Student: The target is a bacterial DUF302 domain-containing protein: MQQLDYTVETKNNFEDTVISIEAKAQEKGFRVLAVHDVKATLESKGFNRDPLTIIEICNAKYASEVLAKDIKLALMLPCPICVYVEDNKTFISAMRPAAIPDFFPEADIKTIADEVDKIVVSILDEIK

The starting binder is this nanobody: QVQLVESGGGLVQPGGSLRLSCAASGFTFSSYTYNWYRQVPGQGLEWVTSIYLSGLAAYADSVKGRFTVSRDNPKSTVSLQMNSLKPEDTGVYYCMAEGGGYGDPDHWGQGTQVTVSS

Predicted starting complex, target first:
């Protein structure tokens, strides 16, 4: 069974980790499309939680290629990378692009998905 | 048409302060990381600071605690507050919008001169 996520603990603090992901994604040819401070958003509405930030990254060439195969792959774009604190430890978690073909068996996207998966894993490995 | 225009440079005595501004137009301001670089006489370009989409910032060791970068997405501006200026801070300061994605070039301003001198 293909694991859904790649998750690592980082020695870096929460804010430095967010910066590092934004910088590393850009170095690897992925634009940061959005950064969501989920803790701040929930607190503004009266809910409490530990830090959680979601960073959306995308590469237009890979995106165009998979969308040409099946437009419903838009449901899996852009790629999210999450930074969160749990038990006073900072984690980085990304959904594995390599898991996507299991949900789209007819789309012939395995080669593209594996290539993007290697990049996403490398972003996390180079930061942890 | 993409433009980045720096302003706020000038002549200041050691220990003084300046506030640089970078006004952006012709693209979606909020979607970029913004950097300040400086060209110091006799040296190459030196990275000074970056401010990311998150609003978080990183600084070169030589300016930490003295410089503060900020961004104002509604006004499409990046600012650099420079305090406790030293003669070593003299140079031409450039604002740069960092692309990083497929087909996304970096965009550079034309620079503003900062001179720190007695």
């Amino acid at each position: 069974m293909q694991q859904l996520d790649y998750t690592v603990e980082t020695k870096n603090n929460f804010e430095d980790t967010v910066i590092s992901i934004e910088a590393k994604a850009q170095e690897k040819g992925f634009r940061v499309l959005a950064v969501h401070d989920v803790k701040a958003t929930l607190e503004s509405k009266g809910f409490n939680r530990d830090p959680l930030t979601i960073i959306e990254i995308c590469n237009a060439k890979y995106a165009s290629e998979v969308l040409a195969k099946d437009i419903k792959l838009a449901l899996m774009l852009p790629c999210p990378i999450c930074v969160y604190v749990e038990d006073n430890k900072t984690f980085i978690s990304a959904m594995r692009p390599a898991a996507i073909p299991d949900f789209f068996p007819e789309a012939d996207i395995k080669t593209i998905a594996d290539e993007v998966d290697k990049i996403v894993v490398s972003i996390l490995d180079e930061i942890k | 048409q993409v433009q980045l225009v720096e302003s706020g440079g000038g002549l200041v005595q050691p220990g003084g302060s300046l506030r640089l501004s970078c006004a952006a137009s012709g693209f979606t301001f909020s979607s970029y990381t913004y950097n300040w670089y400086r060209q110091v006489p006799g040296q190459g370009l030196e990275w000074v600071t970056s401010i990311y989409l998150s609003g978080l910032a990183a600084y070169a060791d030589s300016v930490k605690g003295r410089f503060t970068v900020s961004r104002d997405n509604p006004k499409s501006t990046v600012s650099l507050q420079m305090n406790s200026l030293k003669p070593e801070d003299t140079g031409v300061y450039y604002c740069m919008a960092e692309g990083g994605g497929y087909g996304d070039p970096d965009h550079w301003g034309q620079g503003t001169q900062v001179t720190v001198s007695s």

Tutor: Every structure here is computed, and every statement about binding is a prediction from a modeled interface, not a measurement.

Student: Numbering sequentially along each chain, the first round is E98N in the binder's CDR3, where the glutamate only grazes target Q26. What happens?

Tutor: It is predicted to strengthen binding, so this variant becomes the incumbent, the design that further mutations build on. N98 still only grazes Q26, and binder D104 loses its packing against target R31, so the contacts don't explain the gain. Removing a poorly paired charge may help.

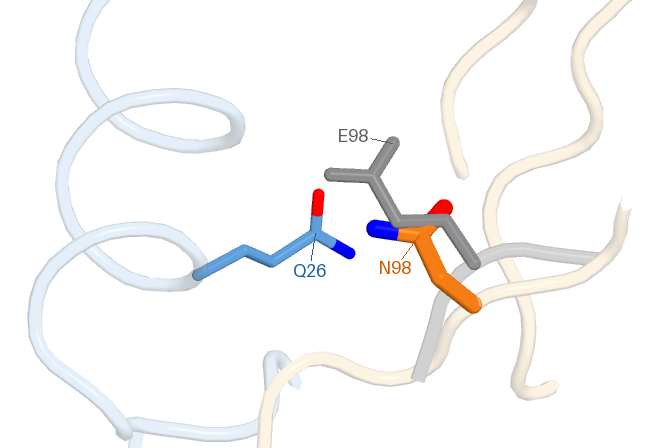
E98N beside target Q26, with the old side chain gray, the new one orange and the target's residues blue. In every panel, a dashed line is a polar contact in that particular model; the text follows the consensus of the predictions, so the two can differ.

Student: Next come Y52H and A57P in CDR2. Y52 rests against target I19, E22 and A23, while A57 brushes I19.

Tutor: Together they are predicted to weaken binding greatly, and the incumbent stays. No reliable bound arrangement emerges. Histidine may cover that helix less well than tyrosine, or proline may distort the backbone, but the pair doesn't separate these possibilities.

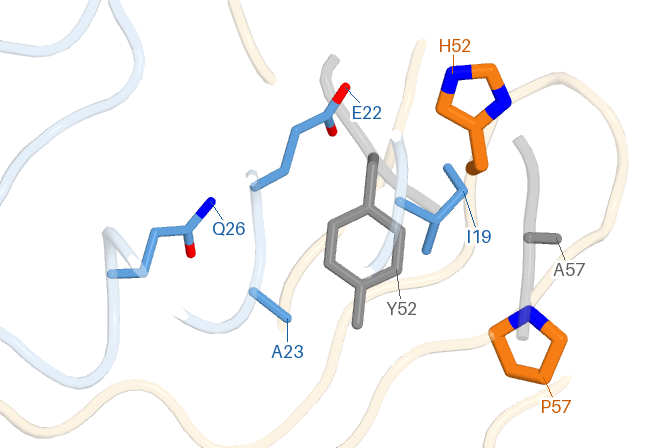
Y52H and A57P, with target I19, E22, A23 and Q26.

Student: What about L53I with D104N? L53 in CDR2 has a backbone hydrogen bond to target E22 and packs against V32. D104 in CDR3 forms a salt bridge with target R31.

Tutor: That pair is predicted to be very harmful and is dropped. The binder cannot be placed with confidence. Neutral asparagine cannot keep a salt bridge, which is a plausible cause, though this round alone cannot assign blame.

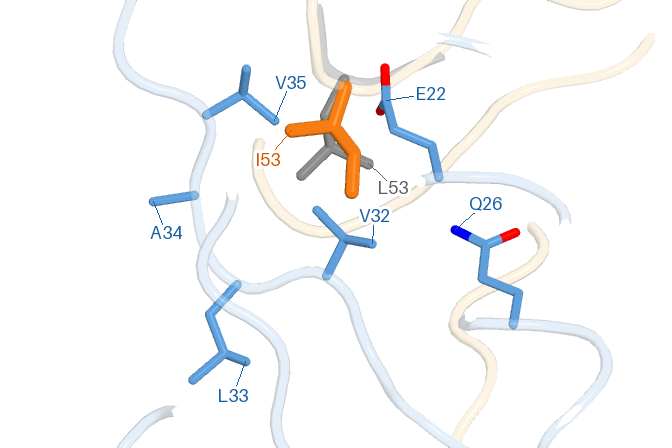
L53I among target E22, V32, L33 and V35.

Student: G99A adds a methyl group in CDR3, where the glycine lightly touches target Q26, F30, R31 and V32. How does it fare?

Tutor: It is predicted to be helpful and joins E98N in the incumbent. A99 packs against R31 and makes a backbone hydrogen bond to Q26. Binder S31 gains a hydrogen bond to R31, although binder G100 loses its backbone bond with F30. The methyl probably fills a small space and steadies the loop.

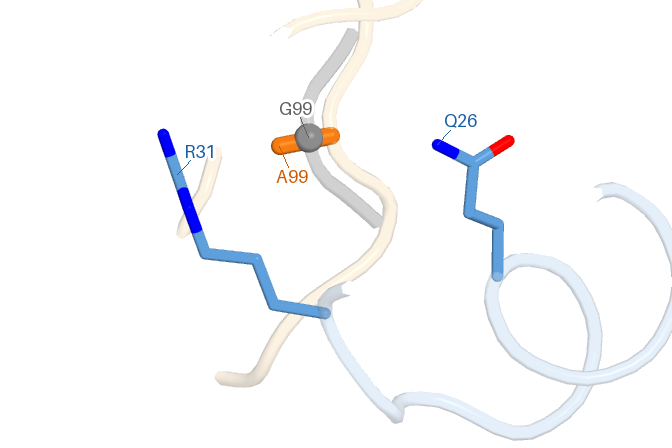
G99A with target Q26 and R31.

Student: In CDR2, L56 lies against E15, V18 and I19 on the target's helix. What does L56F do?

Tutor: It is predicted to be harmless but brings no clear gain, so leucine stays. Phenylalanine touches the same residues. This patch seems to accept either hydrophobic side chain without rewarding the larger one.

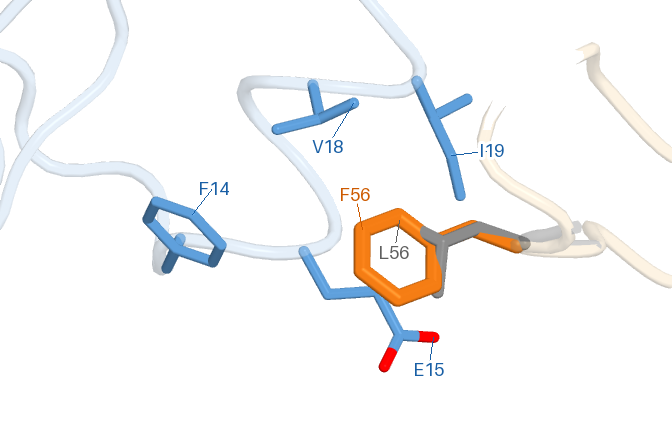
L56F with target F14, E15, V18 and I19.

Student: And S54N? This CDR2 serine hydrogen-bonds to target E22 through both backbone and side chain, and sits against target V35.

Tutor: Binding is predicted to weaken sharply, so serine is kept. There is no trustworthy pose to read new contacts from. A small hydroxyl probably lets the turn cradle the E22 carboxylate, whereas a longer amide may not fit the same geometry.

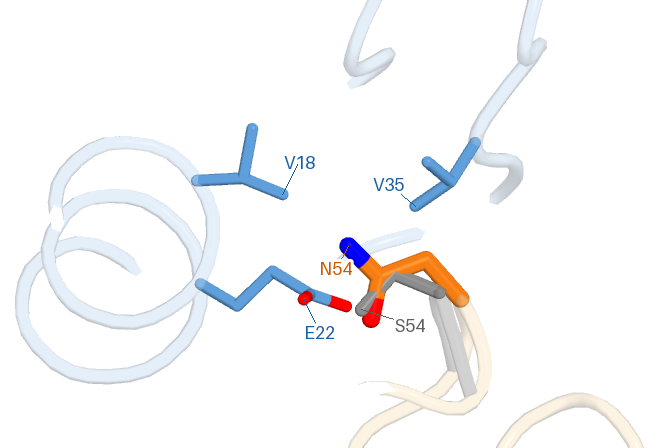
S54N laid onto the incumbent's pose, with target V18, E22 and V35.

Student: Now L53I is tried alone, replacing the leucine that meets target V32 and bonds to E22 through its backbone.

Tutor: Predicted binding is essentially unchanged, and the incumbent stands. I53 keeps both contacts and also reaches target V35, while binder A99 loses its backbone bond to target Q26, perhaps an even trade. This points to D104N as the likelier problem in the earlier pair, though that round lacked G99A.

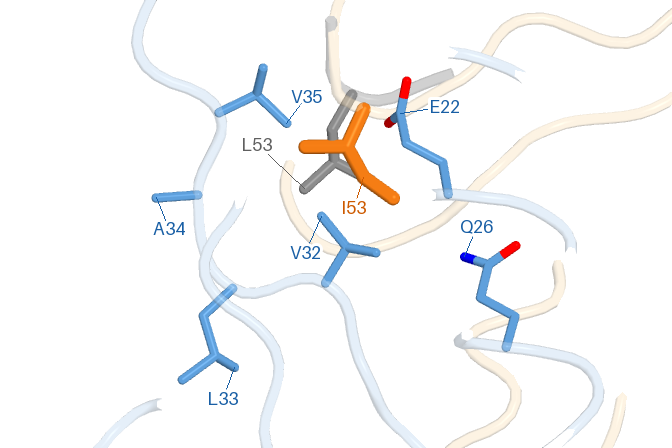
L53I with target E22, Q26, V32 and V35.

Student: N98I returns to the CDR3 position where asparagine makes only glancing contact with target Q26. What follows?

Tutor: It is predicted to be very harmful and is not kept. I98 does pack against Q26, but binder A99 loses its backbone bond to Q26 and its packing with target R31. Binder S31 also loses its backbone bond to R31. A branched, nonpolar side chain may push its neighbors out of place, so one new contact comes at the expense of others.

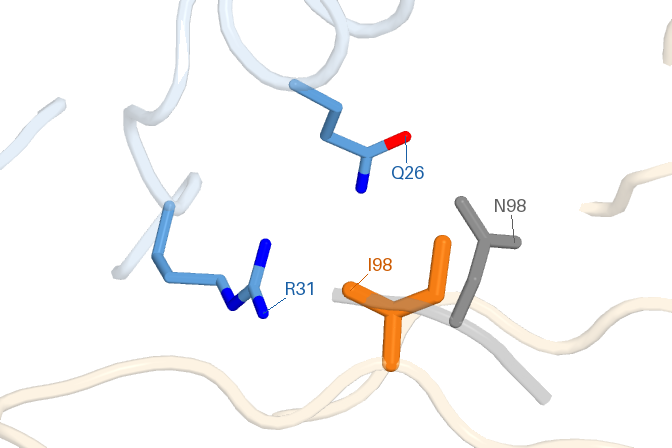
N98I beside target Q26 and R31.

Student: In CDR1, T33 hydrogen-bonds to target Q26. How does T33N compare?

Tutor: It is predicted to weaken binding, so threonine remains. N33 also hydrogen-bonds to Q26, leaving the difference unexplained by contacts. Threonine's shorter, branched side chain may simply hold that bond in a better position.

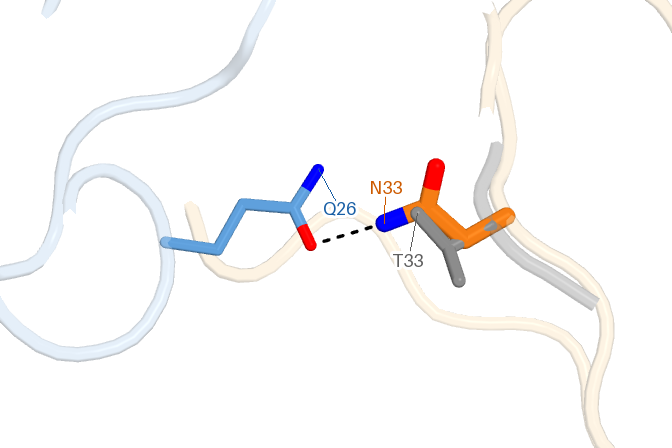
T33N next to target Q26.

Student: The next round combines L56E and G101N. L56 covers target E15, V18 and I19, and G101 in CDR3 skims target G29, F30 and R31.

Tutor: The combination is predicted to weaken binding severely and is discarded. No convincing complex is modeled. Glutamate would put a negative charge on a hydrophobic patch near target E15 and E22, while asparagine might crowd the CDR3 loop. Either or both could be responsible.

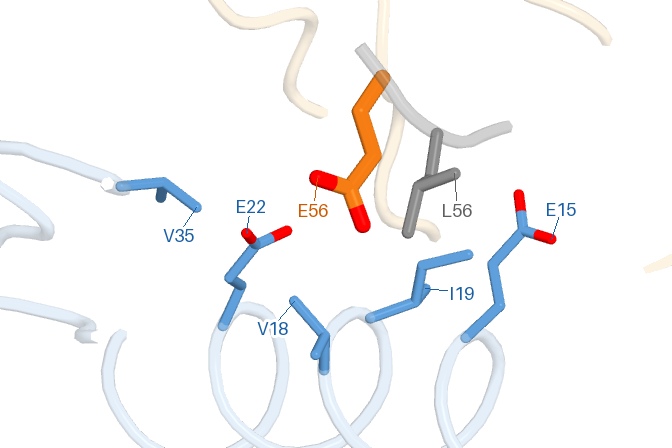
L56E with target E15, V18, I19 and E22.

Student: What about Y52Q alone, at the tyrosine lying across target I19, E22 and A23?

Tutor: This is predicted to be highly harmful, and tyrosine stays. The variant has no dependable pose. A flexible glutamine probably cannot replace the broad, flat surface that the ring lays against the helix.

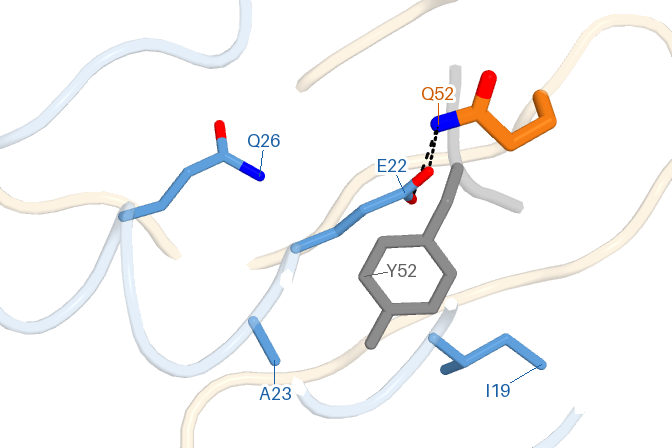
Y52Q with target I19, E22, A23 and Q26.

Student: Then Y32F comes with G101P. Y32 in CDR1 leans on target R31, and G101 has only faint contact with target G29, F30 and R31.

Tutor: Binding is predicted to weaken greatly, so neither carries forward. The binder's placement is too uncertain to give contacts. Phenylalanine removes a hydroxyl near the arginine, and proline restricts a backbone that may need glycine's freedom. Their effects can't be told apart here.

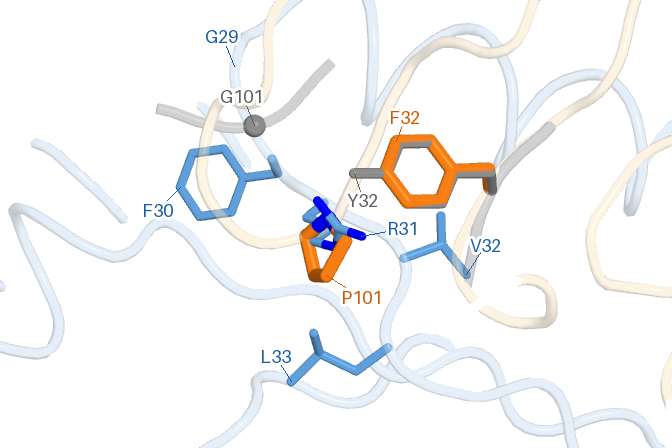
Y32F and G101P laid onto the incumbent's pose, with target G29, F30, R31, V32 and L33.

Student: How about S31Q together with L53I? S31 in CDR1 bonds to target R31 through backbone and side chain, and L53 contacts target E22 and V32.

Tutor: The pair is predicted to strengthen binding, and both enter the incumbent. Q31 gives up the backbone bond but still hydrogen-bonds to R31, and it reaches target L33. I53 keeps leucine's contacts and adds target V35. Hydrogen bonds also appear from binder Y32 to R31, from binder N98 to target Q26, and between the backbones of binder G100 and target F30. Since L53I alone makes little difference, the longer glutamine probably contributes, either by itself or in concert with isoleucine.

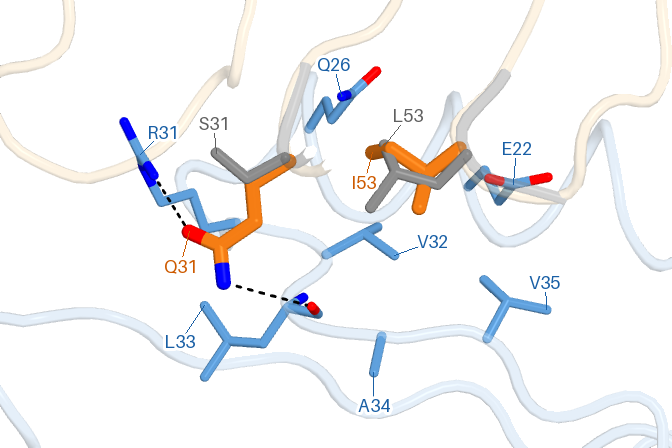
S31Q and L53I with target E22, R31, V32, L33 and V35.

Student: Y52F removes the hydroxyl from the ring that packs against target I19, E22 and A23. What is the prediction?

Tutor: It is predicted to be very harmful, leaving the incumbent in place. F52 touches the same residues, but binder I53 loses target V35, and the bonds from binder N98 to target Q26 and binder G100 to target F30 disappear. The hydroxyl may help seat the whole binder, although no hydrogen bond of its own is evident. Taken with Y52Q, this suggests that neither a ring nor polarity is enough alone.

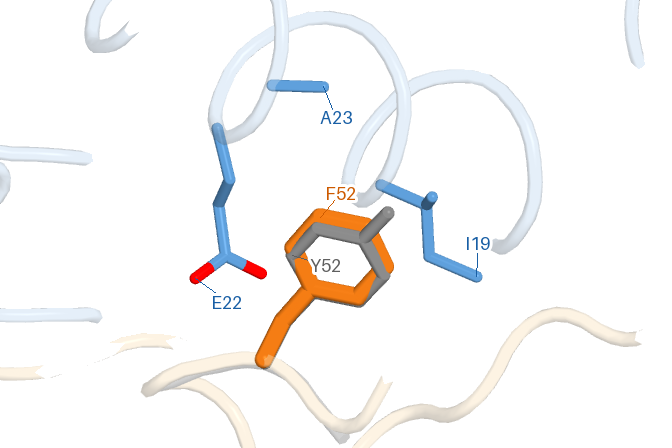
Y52F against target I19, E22 and A23.

Student: And G101Y, at the CDR3 glycine that just brushes target G29, F30 and R31?

Tutor: It is predicted to weaken binding drastically, so glycine is retained. No credible pose is found. Asparagine and proline here also appear in poorly faring variants, but only tyrosine is tested alone. The loop may need a backbone shape that glycine adopts easily, or may lack room for a side chain.

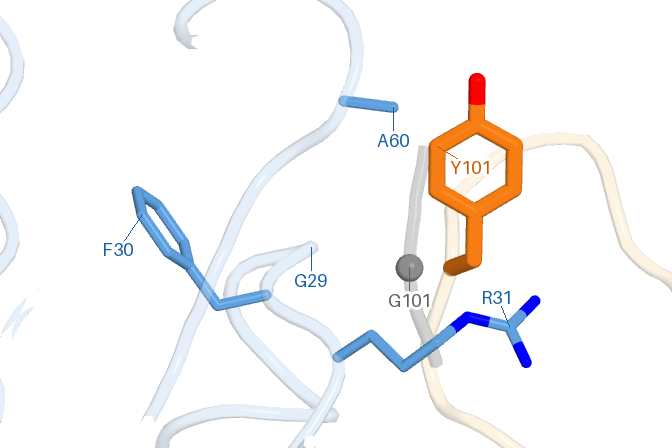
G101Y with target G29, F30, R31 and A60.

Student: Which design comes out best overall?

Tutor: The one carrying S31Q, L53I, E98N and G99A: QVQLVESGGGLVQPGGSLRLSCAASGFTFSQYTYNWYRQVPGQGLEWVTSIYISGLAAYADSVKGRFTVSRDNPKSTVSLQMNSLKPEDTGVYYCMANAGGYGDPDHWGQGTQVTVSS

It is predicted to bind much more strongly than the starting design, though confidence in its modeled interface is only moderate.

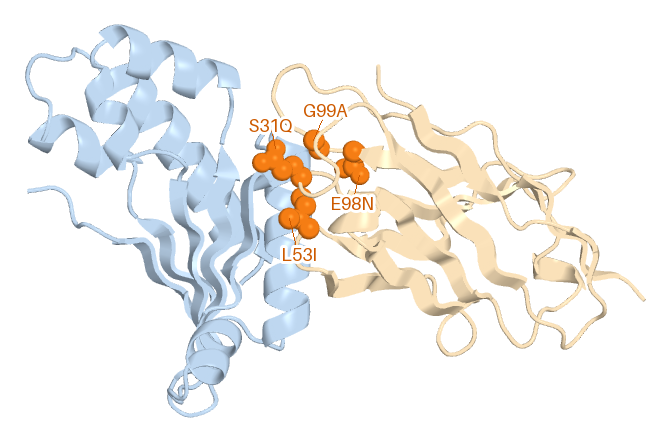
The whole final complex, with the target pale blue, the binder pale orange and the side chains changed by S31Q, L53I, E98N and G99A as orange spheres.

Student: So what does this target want from a binder?

Tutor: In CDR2, the predictions favor tyrosine at 52 against the target's helix and a small serine at 54 bonding to target E22. Beside them they favor hydrophobic side chains: leucine or isoleucine at 53 against target V32, and leucine or phenylalanine at 56 over target V18 and I19.

Around target R31, they favor binder Q31 and Y32 for hydrogen bonds, a small A99 for packing, and probably the negative charge of D104. Target Q26 is best served by compact, neutral, polar partners, binder T33 and N98. Glycine is preferred at 101, between binder G100 and Y102, whose backbones bond to target F30 and G29, with Y102 also resting on target K61.

The predictions argue against replacing binder Y52, even with phenylalanine, putting asparagine at 33 or 54, placing glutamate or isoleucine at 98, or adding bulk at 101. A negative charge at 56 is also suspect, though that evidence comes only from a paired mutation.